Designing a minibinder against the peroxide operon regulator

Target, peroxide operon regulator: MDKLLEDSINKLKEHNVRITPQRYAILEYLTTTADHPTADDIYQNLVDDFPNMSVATVYNNLRLLTQMHLVNELKYGDTSSRFDFSSHNHYHAICSVCGKIKDIYYPGLDDVEEATESLTGYDVDTHRLEIYGVCPECQAKRQD

Starting binder: SELLVDFDIENEDGFEYDYVKEVEVDDEDELDDIIEELREEALEEFREEFDDDDDDDDIEVDVFVINLEDIDN

Backbone model:
Amino acid sequence: MDKLLEDSINKLKEHNVRITPQRYAILEYLTTTADHPTADDIYQNLVDDFPNMSVATVYNNLRLLTQMHLVNELKYGDTSSRFDFSSHNHYHAICSVCGKIKDIYYPGLDDVEEATESLTGYDVDTHRLEIYGVCPECQAKRQD
Amino acid sequence: SELLVDFDIENEDGFEYDYVKEVEVDDEDELDDIIEELREEALEEFREEFDDDDDDDDIEVDVFVINLEDIDN
């Protein structure tokens, strides 16, 4: 969606962050992909368009975009970090065997935040939800 | 204060490199020294990535400091 990319570029400009071609391309890729790429996956997707770009440039831009709250870094267990665009609250199911991540598009759990405020008196900022299990592919490989 | 320092490096041949570091600075008077130290690290990484120790190239370095406390979620 051009809207998501445009809003992200405006947020960067609001904070005087230069829009380099590599930074633009990384952000554009993340706004359009349905996958949860690693930095290496992003590099391989872009290297034909940017032959002088290094993997380090990709990591550095992902760090910037993550700190700007435009990208989520998904680091589950000891696996390499994966990244997705931070457009709306959605949740993740993680395979505990292979590390595959599945998006869960479930209406927000805002009532849990409200209940927490009532039960504790906290002024609640946010929540997150991560579901761990075994994906269908890994289930099919079981011998028990 | 939590800061993000972004170094955008380009040489005259068009090779581009982005070096980004998150730093925490308790005293703003120290910021210039921290930026200069990070600049030297960024240039060293750039030269290693370029795999060329030629010291006669013009290298442009633009530096941007972002206060992470100012970033909307």
């Amino acid at each position: 969606m051009d809207k998501l990319l445009e809003d992200s570029i405006n947020k960067l400009k609001e904070h005087n962050v230069r829009i380099t071609p590599q930074r633009y391309a990384i952000l554009e890729y993340l706004t359009t992909t349905a996958d949860h790429p690693t930095a290496d996956d992003i590099y391989q997707n872009l290297v034909d368009d940017f032959p002088n770009m290094s993997v380090a440039t990709v990591y550095n831009n992902l760090r910037l975009l993550t700190q700007m709250h435009l990208v989520n870094e998904l680091k589950y267990g000891d696996t390499s970090s994966r990244f997705d665009f931070s457009s709306h609250n959605h949740y993740h199911a993680i395979c505990s065997v292979c590390g595959k991540i599945k998006d869960i598009y479930y209406p927000g759990l805002d009532d849990v935040e409200e209940a927490t405020e009532s039960l504790t008196g906290y002024d609640v900022d946010t929540h997150r939800l991560e579901i761990y299990g075994v994906c269908p592919e890994c289930q099919a490989k079981r011998q028990d | 204060s939590e800061l993000l320092v972004d170094f955008d490096i380009e040489n005259e041949d068009g090779f581009e490199y982005d070096y980004v570091k998150e730093v925490e600075v308790d005293d703003e008077d120290e910021l210039d020294d921290i930026i200069e130290e990070l600049r030297e690290e960024a240039l060293e990484e750039f030269r290693e990535e370029f795999d060329d120790d030629d010291d006669d190239d013009d290298i442009e370095v633009d530096v941007f400091v972002i206060n992470l406390e100012d970033i909307d979620n």

All structures and outcomes here are computed predictions, and none has been checked by experiment.

1. Q: What does D6Y+I71Y do to the starting binder? A: It is predicted to be harmless but no better, so the start remains the working design. Binder Tyr6 trades a salt bridge with target Arg23 for packing against target Asn60 and a hydrogen bond to the target's Asn61 backbone. In the binder's terminal loop, Tyr71 adds hydrogen bonds to target His15 and His69. Gains and losses may cancel.

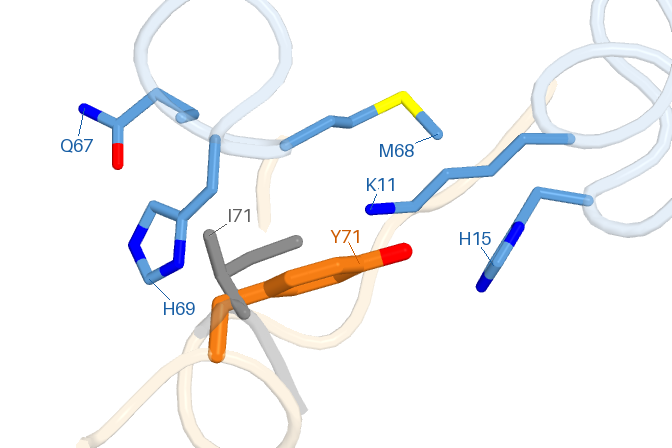
I71Y near target His15, Met68 and His69, with the old binder overlaid on the new pose (old side chain gray, new orange, target blue). Only one of the repeated predictions is pictured each time, with dashes for its possible hydrogen bonds; the discussion ignores those that don't recur across predictions.

2. Q: How does E16H+I71K fare? A: The calculation disfavors it and finds no reliable binding arrangement. Binder Glu16 only grazes the target, but Ile71 rests against target His15, Met68 and His69, a patch that may suit a charged lysine poorly.

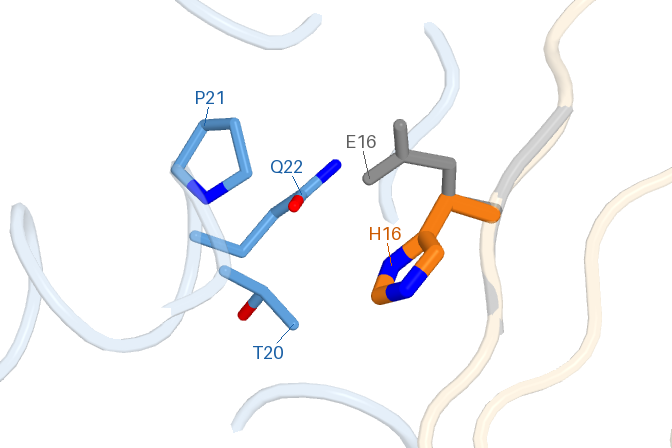
E16H beside target Thr20, Pro21 and Gln22.

3. Q: What about L4Q+V20Y? A: It is predicted to be harmful, and the binder's placement becomes uncertain. Binder Leu4 and Val20, on the first and second strands, both lean on target Leu64. A polar amide or a bulky ring may disrupt this hydrophobic cluster.

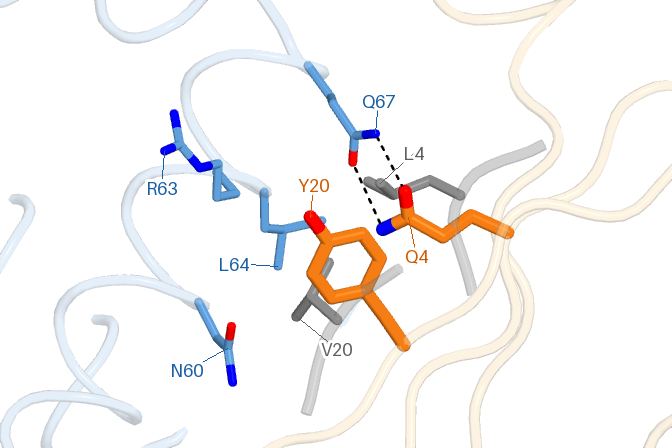
L4Q+V20Y near target Asn60, Arg63, Leu64 and Gln67.

4. Q: What follows from L4V+D18E? A: The design is disfavored, with no dependable pose. Valine shortens the side chain facing target Leu64, while glutamate lengthens the one engaging target Arg23 and Asn61. Both preserve the chemistry, so reach or shape may matter.

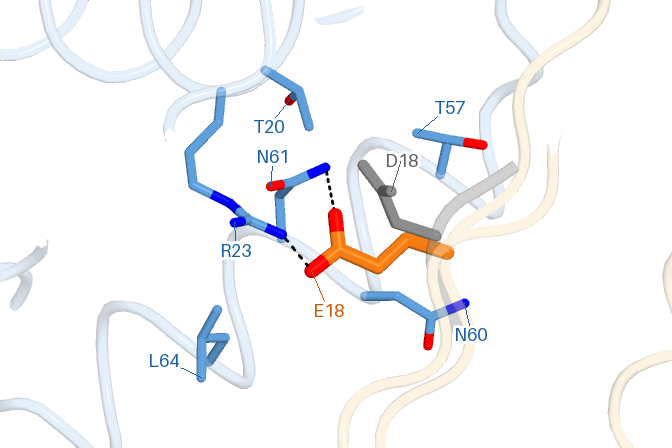
D18E among target Arg23, Asn60 and Asn61.

5. Q: How does F15Y+F64Q compare? A: It is favored and becomes the working design. Binder Tyr15 keeps the ring contact with target Asn52. On the binder's third strand, Gln64 replaces packing against target Arg18 with a hydrogen bond to its backbone. A polar partner may suit that loop, though neither mutation is tested alone.

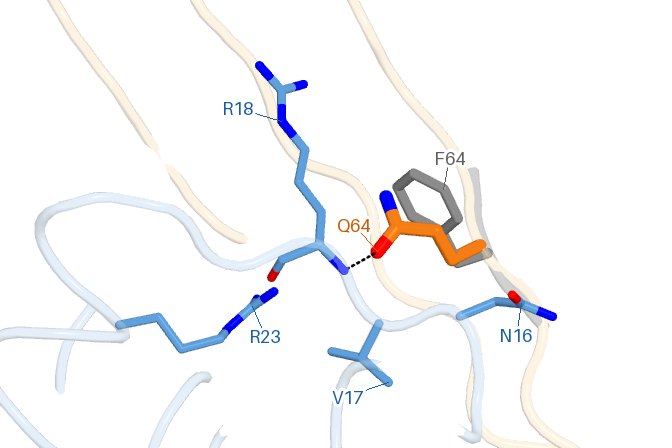
F64Q beside target Asn16, Val17 and Arg18.

6. Q: What is the effect of L4G+Y19M? A: The pair is predicted to be harmful. Binder Met19 gains packing against target Asn60, but Gly4 has no side chain to meet target Leu64 and Gln67. Binder Asp8 also loses its salt bridge to target Arg23, suggesting that the disturbance spreads along the first strand.

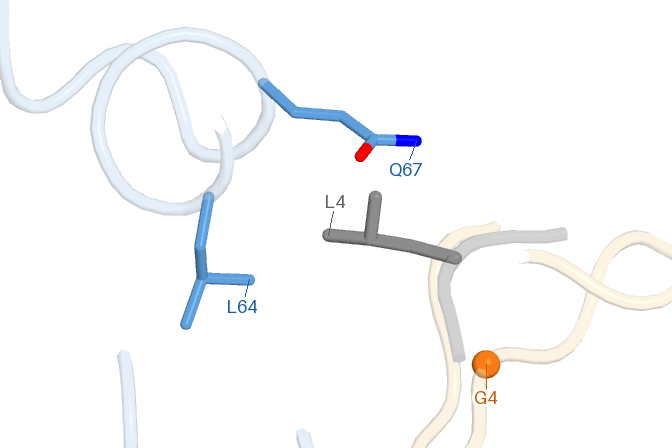
L4G opposite target Leu64 and Gln67.

7. Q: What happens with L68H+I71S? A: The calculation strongly disfavors it and cannot place the binder with confidence. Both mutations put polar groups in the binder's terminal loop, probably removing useful hydrophobic cover from target Gln67, His15 and Met68.

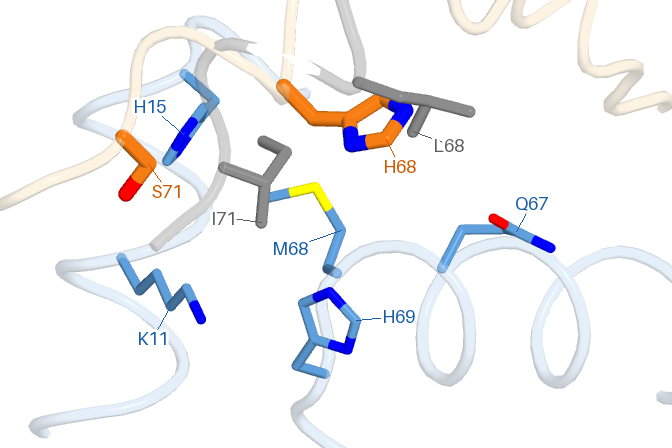
L68H+I71S near target His15, Gln67 and Met68.

8. Q: How does D18A+V20A turn out? A: It is disfavored. Binder Ala18 keeps a backbone hydrogen bond to target Asn60 but loses aspartate's links to target Thr20, Gln22, Arg23 and Asn61. Binder Ala20 scarcely reaches the target. Two methyl groups may leave this part of the interface underfilled.

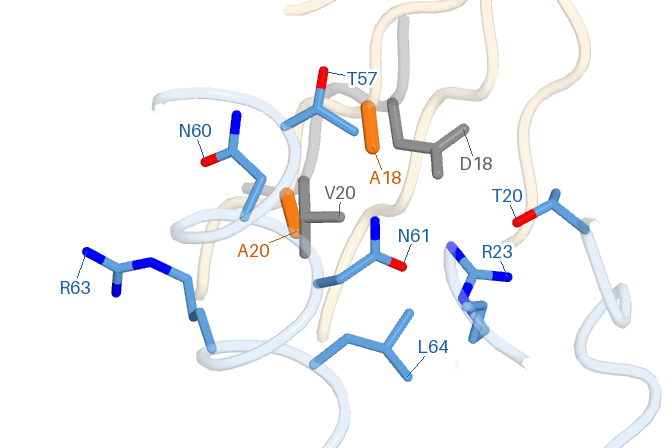
D18A+V20A facing target Arg23, Asn60, Arg63 and Leu64.

9. Q: What does E49R+L68Y do? A: It is predicted to be very harmful, and no trustworthy complex emerges. Glu49, on the binder's helix, lies against target Ser54, and binder Leu68 against target Gln67. Charge reversal or added bulk could be responsible.

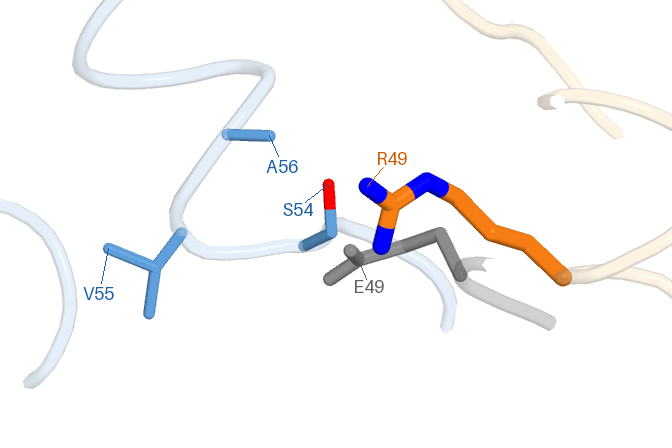
E49R beside target Ser54, Val55 and Ala56.

10. Q: And F50M+I71L? A: The calculation disfavors it. Binder Met50, in a loop, loses phenylalanine's contact with target Asn52. Binder Leu71 still meets target His15 and Met68 but not His69, and neighboring Asp72 loses its backbone hydrogen bond to target Lys11. Either mutation could carry the cost.

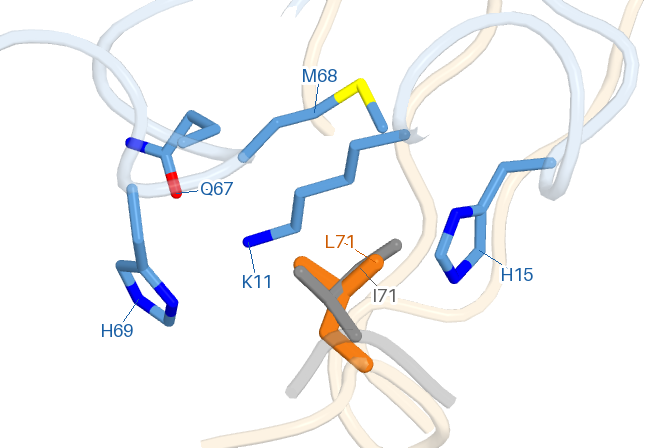
I71L near target Lys11, His15, Met68 and His69.

11. Q: How does Q64E+I71L fare? A: It is predicted to be harmful. Binder Glu64 retains the hydrogen bond to the target's Arg18 backbone and adds packing against target Val17, while binder Leu71 again misses target His69. The recurring leucine is a suspect, but the added charge cannot be excluded.

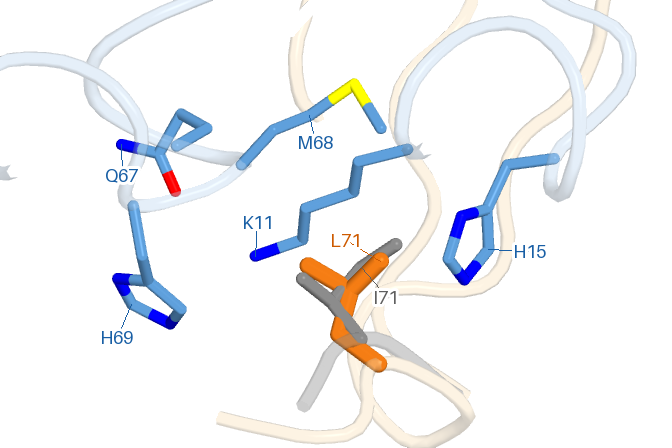
I71L with target His15, Met68 and His69.

12. Q: What comes of Y15N+D72H? A: It is predicted to be harmless, and the working design stays. Binder Asn15 only brushes target Asn52, and binder His72 lacks the backbone hydrogen bond to target Lys11. Neither original contact appears essential.

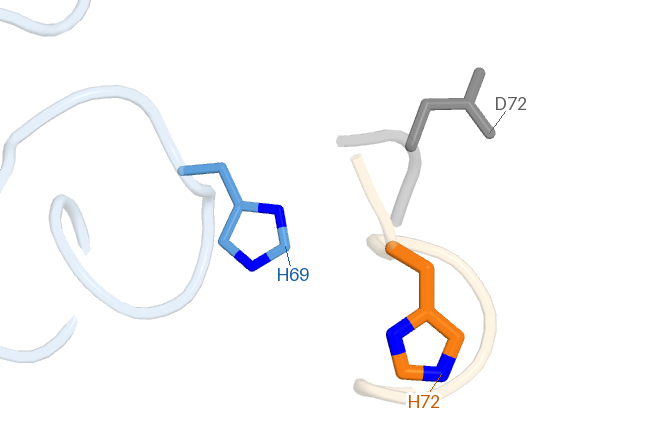
D72H beside target His69.

13. Q: What about D6E+F50I? A: This design is disfavored. Binder Glu6 preserves the salt bridge to target Arg23 and the packing against target Leu64, whereas binder Ile50 makes no lasting contact. As with methionine there, losing the aromatic ring against target Asn52 may contribute.

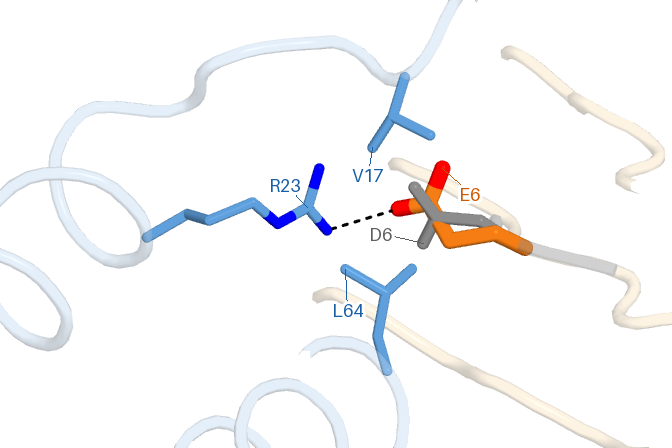
D6E among target Val17, Arg23 and Leu64.

14. Q: How does L4M+I71L compare? A: The mutations are predicted to be harmful together. Binder Met4 keeps leucine's partners, but binder Leu71 and Asn73 both lose contact with target His69. Every design containing Leu71 has been disfavored, hinting at a poor fit, although another mutation always accompanies it.

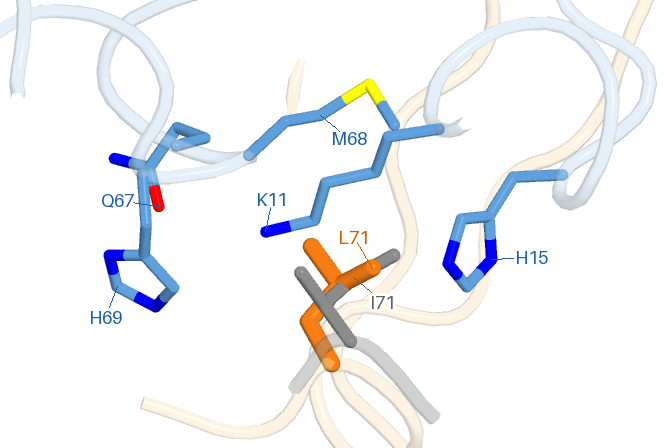
I71L alongside target His15, Gln67, Met68 and His69.

15. Q: What follows from D18T+E49L? A: It is strongly favored and becomes the working design. Binder Thr18 gives up aspartate's side-chain network, including the salt bridge to target Arg23, and has backbone hydrogen bonds with target Thr57 and Asn60. Binder Val20 gains one with target Asn60, while binder Leu49 keeps the packing against target Ser54. Threonine suits beta strands and may seat this one better against the target helix, but leucine could also contribute.

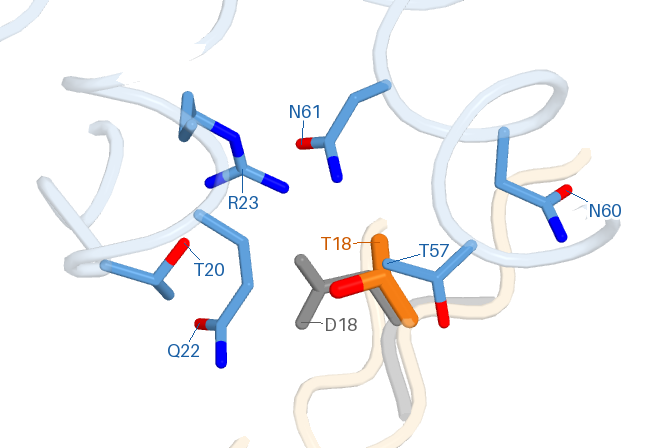
D18T among target Arg23, Thr57 and Asn60.

16. Q: What is the effect of D62H+I71V? A: The pair is predicted to be helpful and is carried forward. On the third strand, binder His62 packs against target Arg18 in place of a salt bridge. Binder Val71 covers target His15 and Met68 but misses His69, so that loss alone cannot explain the leucine results. Valine shares isoleucine's beta branching, which may fit better than leucine's shape.

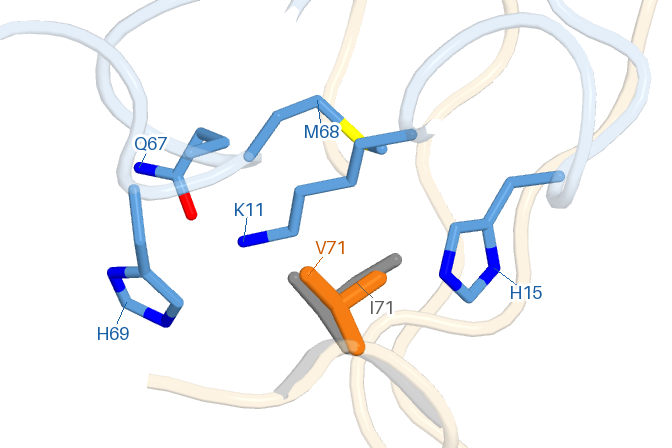
I71V near target His15, Met68 and His69.

17. Q: What does L3Y+K21R do? A: The calculation is indifferent, and neither mutation is kept. Binder position 3 has no lasting target contact before or after. On the second strand, binder Arg21 gains a hydrogen bond to target Asn60 but approaches target Arg63, whose positive charge may offset the gain.

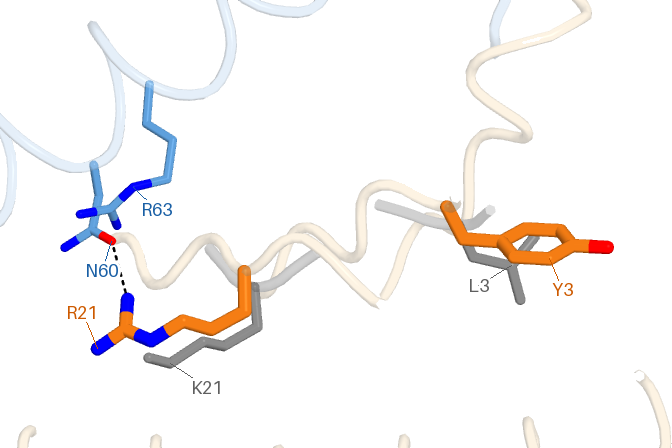
L3Y+K21R with target Asn60 and Arg63.

18. Q: How does D8Y+H62D turn out? A: It is predicted to be harmless and is not adopted. Binder Tyr8 exchanges a salt bridge to target Arg23 for packing against target Arg18. Binder Asp62 regains its bridge to that arginine as binder Glu10 loses one, apparently an even trade.

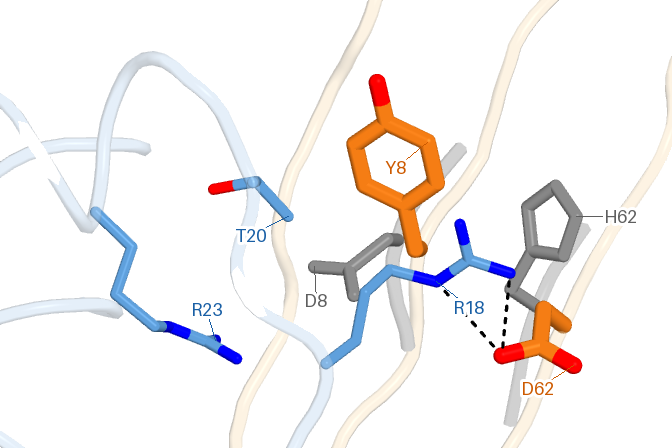
D8Y+H62D near target Arg18, Thr20 and Arg23.

19. Q: What happens with N11D+K21R? A: It is neither favored nor disfavored, so the working design stands. Binder Asp11, like asparagine, holds no steady contact. Binder Arg21 again bonds to target Asn60 close to target Arg63, consistent with attraction and repulsion balancing.

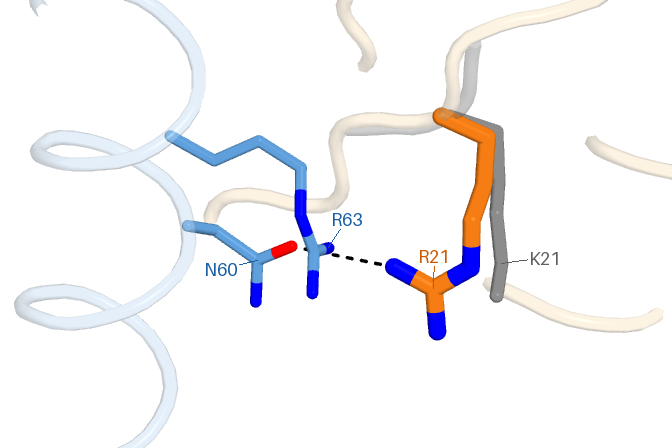
K21R beside target Asn60 and Arg63.

The best overall is design 16, which carries F15Y+D18T+E49L+D62H+F64Q+I71V. The calculation strongly favors it over the start and models its interface with confidence.

Final binder: SELLVDFDIENEDGYEYTYVKEVEVDDEDELDDIIEELREEALEEFRELFDDDDDDDDIEVHVQVINLEDVDN

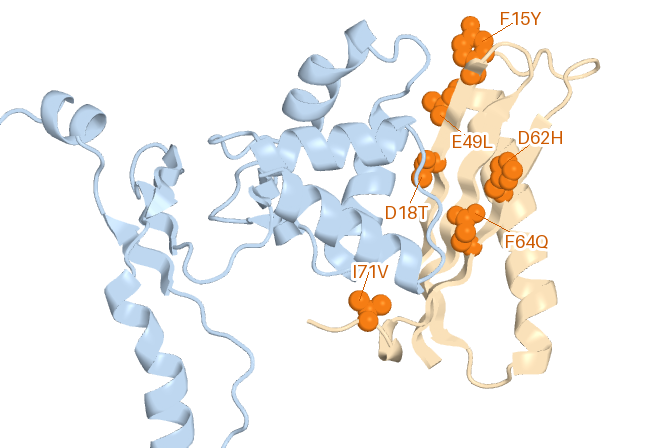
The final complex, with the target pale blue, the binder pale orange and side chains that differ from the start as orange spheres.

The predictions favor a binder strand hydrogen-bonded through its backbone along target Thr57, Asn60 and Arg63, with beta-branched residues at binder positions 18 and 20. Beside it, binder Leu4 covers target Leu64 and Gln67, while binder Leu68 and Val71 extend hydrophobic packing across target Gln67, Met68 and His15. Acids at binder positions 6, 8 and 10 meet target Arg23 and Arg18, though individual salt bridges appear exchangeable. Favored designs also bring leucine to binder position 49 and glutamine to 64, although neither holds a steady contact in the final model.

Because the mutations come in pairs, advice on single positions is inferred. On the binder, the predictions discourage replacing Leu4 or Phe50, alanine or glutamate at 18, alanine or tyrosine at 20, arginine at 49, histidine or tyrosine at 68, and lysine, serine or leucine at 71.